# Fitting a minibinder to a class 2 adenylate cyclase

How can a small protein grip a surface where greasy side chains lie among charged ones? Covering a hydrophobic group is generally favorable, but covering a charge strips away its water, a cost that a well-placed partner must repay. This site on a class 2 adenylate cyclase from Bacillota, formed mostly of strands and loops, poses that problem.

Target sequence: MKELEVKVLNVNLDEMESKLRSLGATLIEKELQVNTLIDSKENFIQNGLDSYLRIREARSILNNNIKFTLTMKKNINREGIRENIEINTDISDKNAMLEVLKSLGYYVIQEGFKERTSYVLNNIRFDLDKWDDSTYPEPYMEIEVNDEDELEGIIELLDIPKENISTKSIVELRKEKNLL

The binder has 66 residues and meets the site with two helices.

Starting sequence: KEYGLKGVKNYKDFRALQAEMRKALDDYMEKKVAEGGHLSDEDKAEALKMFRKMMEIYTLFMKREQ

Structure prediction before any mutation:
């Protein structure tokens, strides 16, 4: 149902959280995440597949549940339209998965720490993200919407400058800041 | 406990520090749930502070290794 995900850059997360709450948004999750990026020494996943492979360890601070997810994200640029294909599966043992990948020639190339606070307003999900400074120094918000009309409505509702809207992945944003 | 990079000479030492900090966070949250049946707002704030210290230590180590 949700077909579009965008990032809102140059955002003050405290101010945005207050705005969302004042509009009646419901807090649905607060996660402490460790994100592990995996590739070959030749960067085949990034360069050969235009993708990235990640293990995410997410601890909910609301209920202390811990979940490990293996994700392959592929960016497809078709006729000027960016699409994300995402393949996810839960895993029970991060270290065992890392050993499997290492045996195939795939290694940890980066690890990062992220706080994610998630709200829902009018059936729209908002993720407020803050990475450790070495991974990405600027906080941002992600919005999941059904289409561009819904996005425009949210931009207007939250008074978001259009120049702050990005469809880039965190890997692309890090490249722009020379953090790879 | 106060954490820092004093005595951290290489990546192996850093991994050990991070593992210690991770265990401290896990132990803290388990203890608080066992004591109160849930995490209070104060417990959540302390857990977040501990995680942010892990983030800070990671950032400092990565800057040193540039």
């Amino acid at each position: 149902m949700k077909e579009l995900e965008v990032k809102v850059l140059n955002v003050n997360l405290d101010e945005m959280e207050s705005k969302l709450r004042s509009l009646g948004a419901t807090l649905i999750e607060k996660e402490l995440q460790v994100n592990t990026l995996i590739d070959s020494k030749e960067n085949f996943i990034q360069n050969g597949l235009d993708s990235y492979l990640r293990i995410r360890e997410a601890r909910s601070i609301l209920n202390n549940n811990i979940k490990f997810t293996l994700t392959m994200k592929k960016n497809i640029n078709r006729e000027g339209i960016r699409e994300n294909i995402e393949i996810n599966t839960d895993i029970s043992d991060k270290n065992a998965m890392l050993e499997v990948l290492k045996s195939l020639g795939y290694y940890v190339i980066q690890e990062g720490f992220k706080e994610r606070t998630s709200y829902v307003l009018n059936n729209i999900r908002f993720d407020l993200d803050k990475w450790d400074d070495s991974t990405y120094p600027e906080p941002y918000m992600e919005i999941e919407v059904n289409d561009e009309d819904e996005l425009e409505g949210i931009i207007e509702l939250l008074d978001i400058p259009k120049e702050n809207i990005s469809t880039k992945s965190i890997v692309e944003l890090r490249k722009e800041k020379n953090l790879l | 406990k106060e954490y820092g990079l004093k005595g951290v000479k290489n990546y192996k030492d850093f991994r050990a520090l991070q593992a210690e900090m991770r265990k401290a966070l896990d132990d803290y949250m388990e203890k608080k749930v066992a004591e109160g049946g849930h995490l209070s707002d104060e417990d959540k704030a302390e857990a977040l502070k501990m995680f942010r210290k892990m983030m800070e230590i990671y950032t400092l180590f990565m800057k040193r290794e540039q």

All structures and effects on binding described here are computed predictions, with no laboratory measurement behind them. Each candidate is made from, and compared with, the best design so far, called the incumbent. Substitutions are always in the binder, and target residues are marked as such.

## Leu48→Phe

Does the Leu48→Phe candidate lose predicted affinity for the target?

Result: Yes, predicted affinity is lost, and the incumbent stays. Leu48, on helix 2, rests against target Glu115. The phenylalanine candidate cannot be placed reliably, so a poor fit for the larger, rigid ring is only an inference.

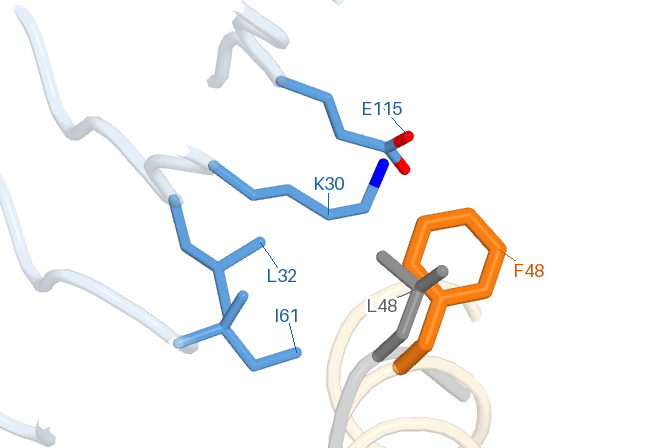
Leu48→Phe laid onto the earlier pose, with the old side chain gray, the new one orange, and target Lys30, Leu32, Ile61 and Glu115 blue. These views use one predicted model apiece and draw its polar contacts as dashes; the text counts only contacts that most of the models share.

## Thr59→Asp

How would binding shift if the binder took on Thr59→Asp?

Result: It is predicted to strengthen, and this candidate becomes the incumbent. Thr59, on helix 2, only grazes a target loop. Aspartate hydrogen-bonds to the backbone of target Asp133 and Ser134 and to that serine's side chain. These bonds apparently outweigh repulsion from target Asp132 and Asp133.

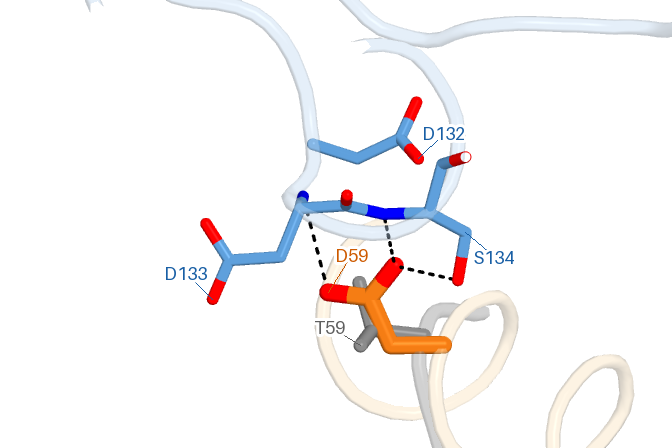
Thr59→Asp beside target Asp132, Asp133 and Ser134.

## Asp26→Leu

By the best estimate, does Asp26→Leu strengthen, weaken or preserve binding?

Result: It greatly weakens predicted binding and is dropped. Asp26, on helix 1, forms a salt bridge with target Arg59. Leucine has no charge to offer, and no dependable arrangement of the complex emerges, suggesting that this pairing helps anchor the helix.

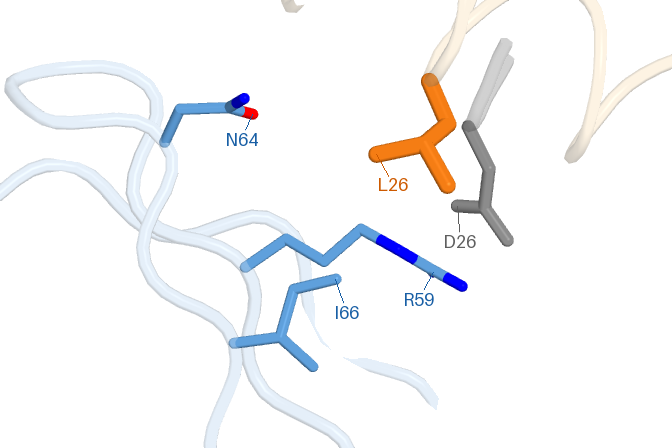
Asp26→Leu with target Arg59, Asn64 and Ile66.

## Ala47→Val and Asp59→Ala

Does combining Ala47→Val with Asp59→Ala enhance binding?

Result: No, it reduces modelled binding, and neither is kept. On helix 2, Ala47 brushes target Leu32, and valine adds only a glancing contact with target Ile61. Alanine at 59 gives up the hydrogen bonds to the target loop, while binder Leu25 gains contact with target Arg59. The lost bonds are a plausible cause, but the substitutions' effects cannot be separated.

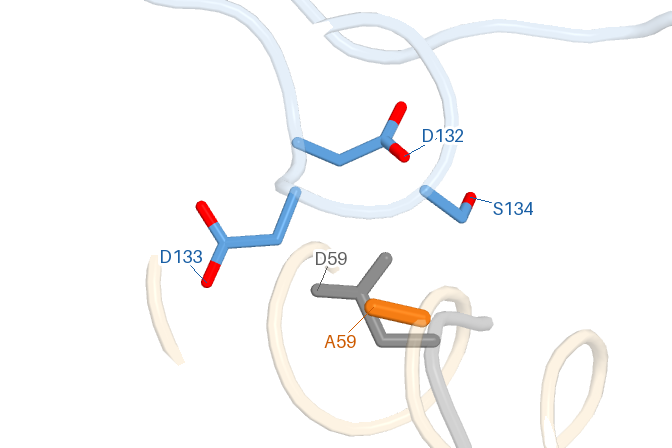
Asp59→Ala beside target Asp132, Asp133 and Ser134.

## Tyr58→Lys

After Tyr58→Lys, does the binder attach better than before?

Result: Yes, it is predicted to attach better, making this the new incumbent. Like tyrosine at this helix 2 position, lysine hydrogen-bonds to the backbone of target Glu111 and lies against target Phe113 and Asp132. It gives up packing with target Ser134 but adds a salt bridge to target Asp132 and a hydrogen bond to target Thr135. A hydrocarbon stem with a positive tip seems well suited to a ring beside an acid. Elsewhere, binder Gln18, Asp26 and Val33 settle against target Phe113, Arg59 and Asn64, respectively.

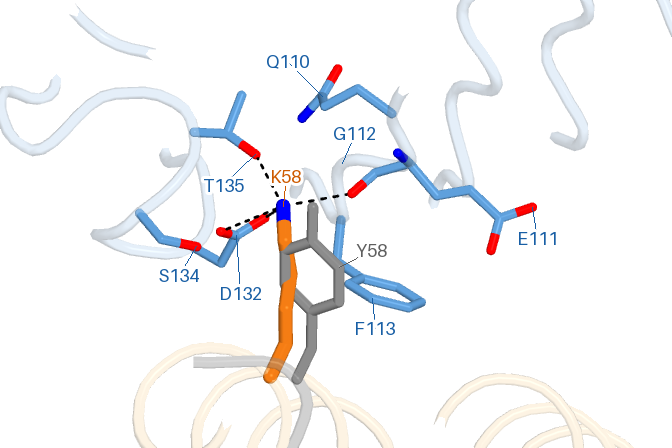
Tyr58→Lys among target Glu111, Phe113, Asp132, Ser134 and Thr135.

## Gln18→Met

Does the Gln18→Met candidate lose predicted affinity?

Result: No, predicted affinity is about the same, so the incumbent stands. Both side chains reach from helix 1 to target Phe113. They are similar in length, and the contact apparently does not depend on glutamine's amide.

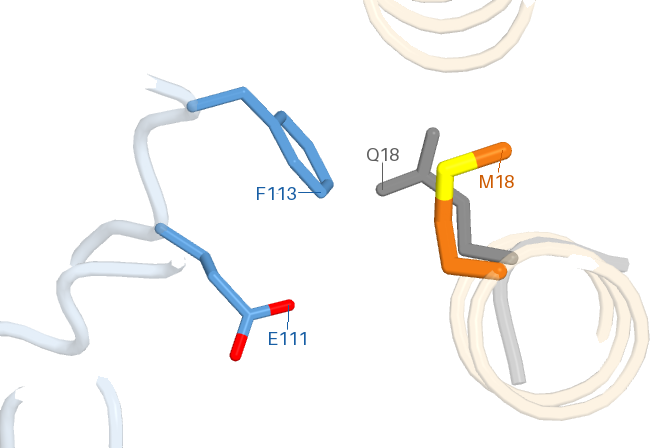
Gln18→Met near target Glu111 and Phe113.

## Arg22→Ala

How would binding shift with Arg22→Ala?

Result: It is expected to stay much the same, and arginine is retained. Arg22, on helix 1, forms a salt bridge with target Glu57 but sits near the positive target Arg59, which alanine scarcely reaches. Losing an attraction and a repulsion together may even out. Binder Lys58 also gains a hydrogen bond to target Ser134, while binder Met29 loses contact with target Arg59.

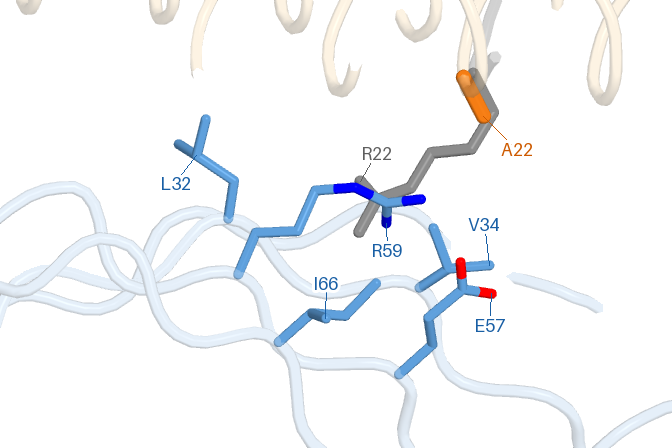
Arg22→Ala with target Val34, Glu57 and Arg59.

## Phe51→Arg

Is Phe51→Arg estimated to strengthen, weaken or preserve binding?

Result: It weakens binding sharply, by this prediction, and is set aside. Phe51, on helix 2, nestles among target Leu32, Gln33, Phe113, Lys114 and Glu115. With arginine, the binder finds no trustworthy placement. A charged group is probably a poor replacement for a ring lying on these residues' nonpolar parts.

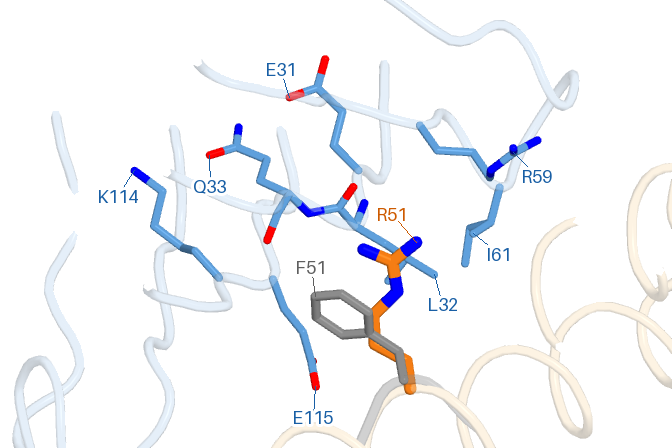
Phe51→Arg laid onto the earlier pose, near target Leu32, Gln33, Lys114 and Glu115.

## Gln18→Trp and Met55→Tyr

Does the candidate with Gln18→Trp and Met55→Tyr enhance binding?

Result: No, computed binding falls steeply, and both are discarded. Gln18 touches target Phe113, while Met55, on helix 2, fits against target Phe113, Lys114, Trp131 and Asp132. Bulky rings may crowd this area, but the modelled complex is too uncertain to show it, and either substitution could be responsible.

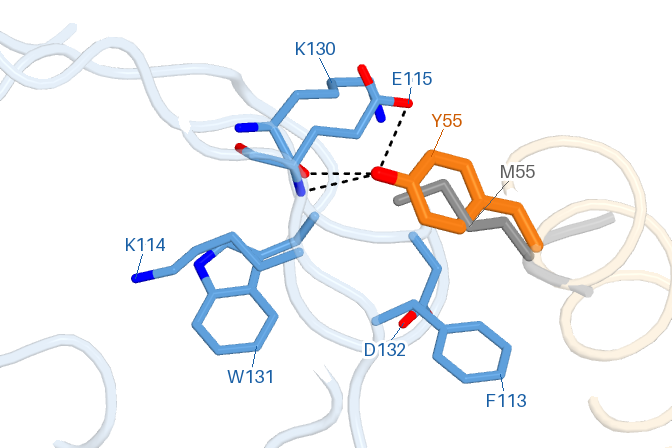
Met55→Tyr among target Phe113, Lys114, Trp131 and Asp132.

## Leu48→Thr and Phe51→Glu

After Leu48→Thr and Phe51→Glu, does the binder attach better?

Result: No, it is predicted to attach far less well, and the incumbent holds. Leu48 and Phe51 both lean on target Glu115, and their replacements yield no credible docking. Threonine offers less nonpolar surface, and glutamate would bring one acid near another. Either could contribute.

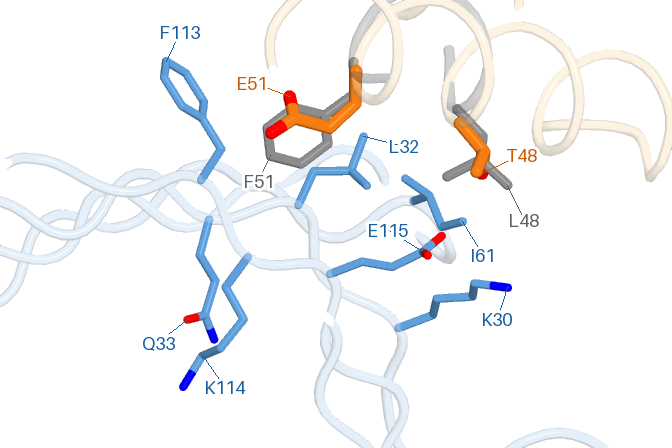
Leu48→Thr and Phe51→Glu with target Leu32, Phe113, Lys114 and Glu115.

## Met29→Ile

Does the Met29→Ile candidate lose predicted affinity?

Result: No, predicted affinity is roughly preserved, and methionine stays. From helix 1, Met29 spans target Arg59, Ile61 and Asn64. The shorter isoleucine reaches only that arginine, which binder Asp26 no longer packs against. The thinner contacts do not explain the level outcome.

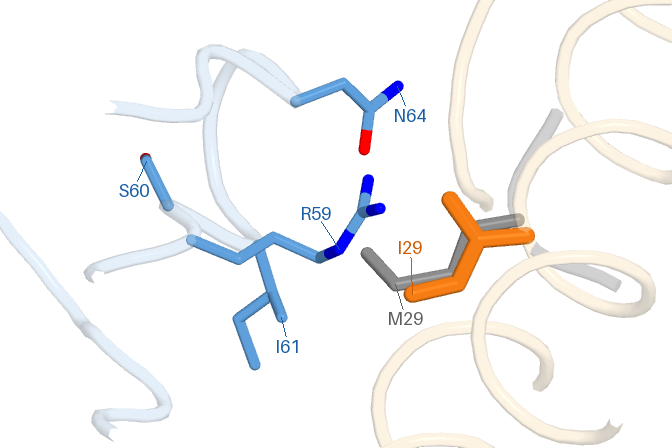
Met29→Ile beside target Arg59, Ser60, Ile61 and Asn64.

## Glu30→Asn and Asp59→Thr

How would binding shift if the binder took on Glu30→Asn and Asp59→Thr?

Result: It is predicted to strengthen, and both pass into the new incumbent. Glu30, on helix 1, hardly meets target Asn64, whereas asparagine, whose amide can donate and accept, hydrogen-bonds to target Arg59 and Asn64. The restored Thr59 loses aspartate's bonds to target Ser134 but keeps the backbone bond to target Asp133, without bringing a negative charge to the acidic loop. Binder Arg22 also gains contact with target Val34, and binder Lys58 a hydrogen bond to target Ser134. Neither substitution can take the credit alone.

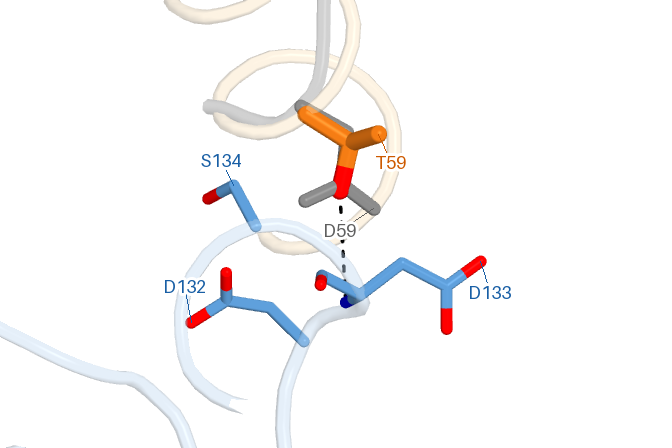
Asp59→Thr beside target Asp132, Asp133 and Ser134.

## Phe51→Ile

By the best estimate, does Phe51→Ile strengthen, weaken or preserve binding?

Result: It greatly weakens predicted binding, so phenylalanine remains. Isoleucine keeps target Leu32 and picks up target Ile61, but loses target Gln33, Phe113, Lys114 and Glu115. Contacts also rearrange at binder Leu25, Met29, Val33 and Leu39. Hydrophobicity alone seems insufficient here, and the ring's breadth probably lets it bridge the target's strands.

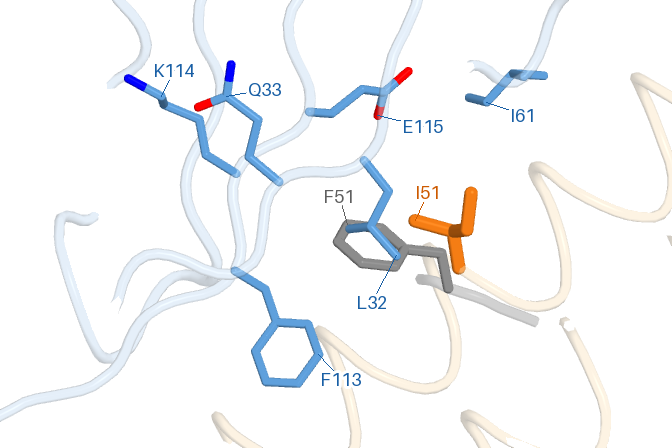
Phe51→Ile among target Leu32, Gln33, Ile61, Phe113 and Glu115.

## Ala47→Tyr and Lys58→Thr

Does pairing Ala47→Tyr with Lys58→Thr enhance binding?

Result: No, modelled binding is much reduced, and neither is carried forward. The binder's position is too doubtful for new contacts to be read. Tyrosine may not fit where Ala47 skims target Leu32, and threonine cannot reproduce lysine's salt bridge to target Asp132. Their shares of the loss are unknown.

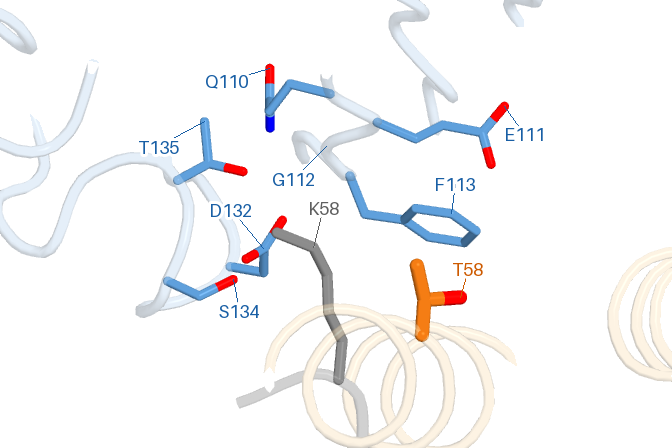
Lys58→Thr with target Glu111, Phe113, Asp132, Ser134 and Thr135.

## Lys58→Arg

After Lys58→Arg, does the binder attach better than before?

Result: No, it is predicted to attach less well, and lysine stays. Arginine retains the salt bridge to target Asp132 and the contacts with target Glu111, Phe113 and Ser134, but loses the hydrogen bond to target Thr135. Lysine's compact tip may fit these partners better than a broad, flat guanidinium group.

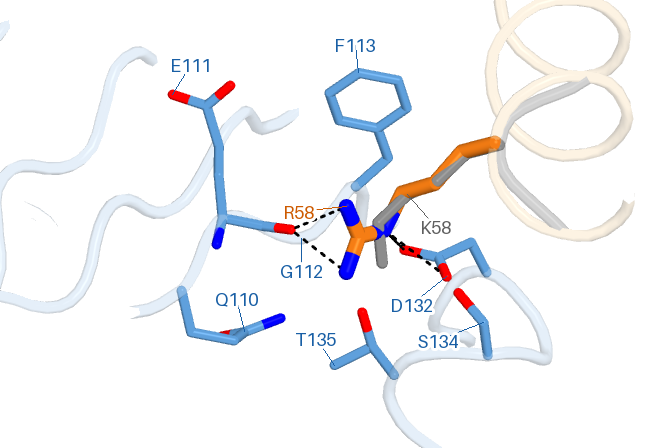
Lys58→Arg among target Glu111, Phe113, Asp132, Ser134 and Thr135.

## Ala47→Phe

Does the Ala47→Phe candidate lose predicted affinity?

Result: Yes, a great deal of predicted affinity is lost, and alanine is kept. Where alanine only skims target Leu32, the ring presses against it and target Arg59. However, binder Arg22 parts from target Val34, binder Met29 leaves target Ile61, and binder Asn30 loses its hydrogen bond to target Asn64. The added bulk appears to buy local contact at the expense of helix 1.

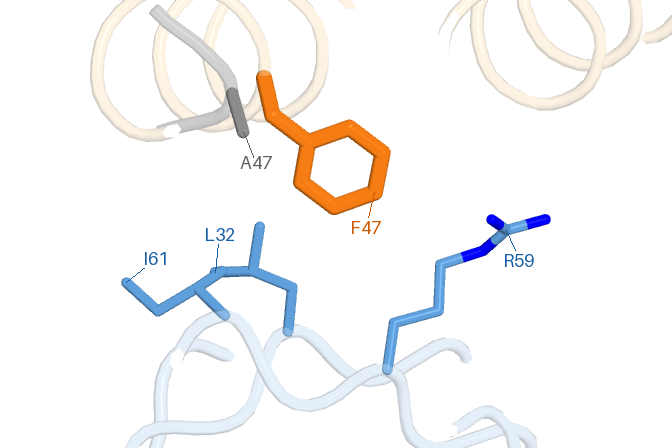
Ala47→Phe near target Leu32, Arg59 and Ile61.

## Met54→Ile

How would binding shift with Met54→Ile?

Result: It is predicted to strengthen, and this candidate becomes the incumbent. Both side chains meet target Phe113 from helix 2, so that contact alone does not explain the gain. Binder Arg15 now forms a salt bridge with target Glu111, and binder Arg22 trades target Val34 for target Phe113. The stiffer, branched isoleucine may seat the helices a little differently.

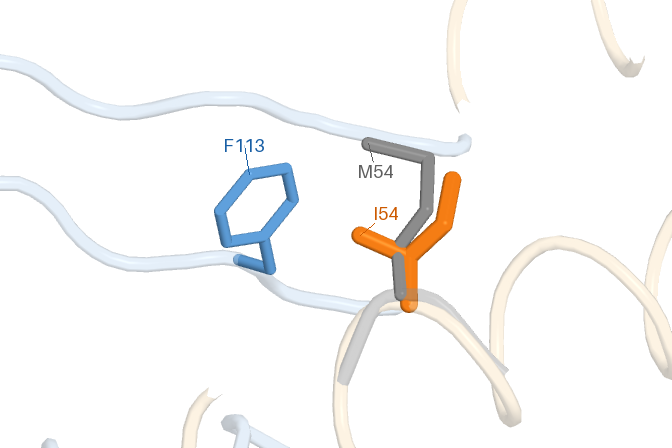
Met54→Ile beside target Phe113.

## The final design

The best design overall carries Glu30→Asn, Met54→Ile and Tyr58→Lys, with position 59 back at threonine. Its predicted binding is far better than that of the starting design, and its interface is modelled with confidence.

Final sequence: KEYGLKGVKNYKDFRALQAEMRKALDDYMNKKVAEGGHLSDEDKAEALKMFRKIMEIKTLFMKREQ

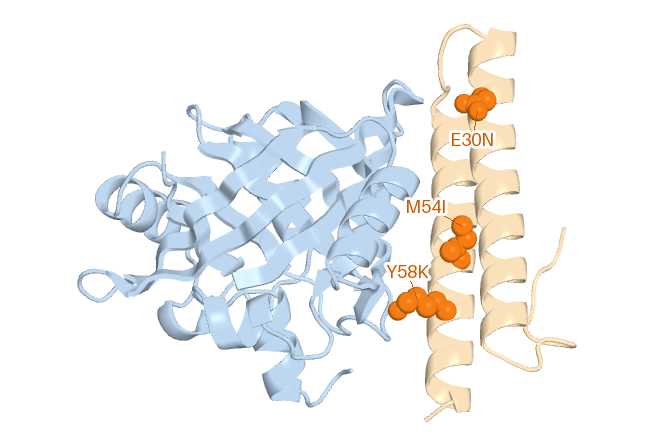
The final complex, with the target pale blue, the binder pale orange, and side chains that differ from the start as orange spheres.

## What this target wants from a binder

The predictions favor a hydrophobic center on helix 2, where binder Phe51, Ile54 and Met55 gather around target Phe113. Position 51 does best with its aromatic ring, and isoleucine outperforms methionine at 54. Nearby, leucine is preferred to phenylalanine at 48, and small alanine suits 47.

Around that center, they favor closely matched polar partners: binder Asp26 for target Arg59, and binder Lys58, rather than tyrosine or arginine, for target Asp132 and its neighbors. Position 59 appears to benefit from hydrogen bonding to the target loop's backbone. Asparagine at 30 looks useful, though its gain is seen only together with threonine at 59. Methionine at 18, alanine at 22 and isoleucine at 29 are each tolerated without benefit.

The predictions argue against replacing Asp26 with a nonpolar residue, exchanging the ring at 51 for a charge or a smaller branched group, and adding rings at 47 or 48, or at 18 and 55 together. On this surface, a larger side chain is expected to help only if it leaves the surrounding contacts in place.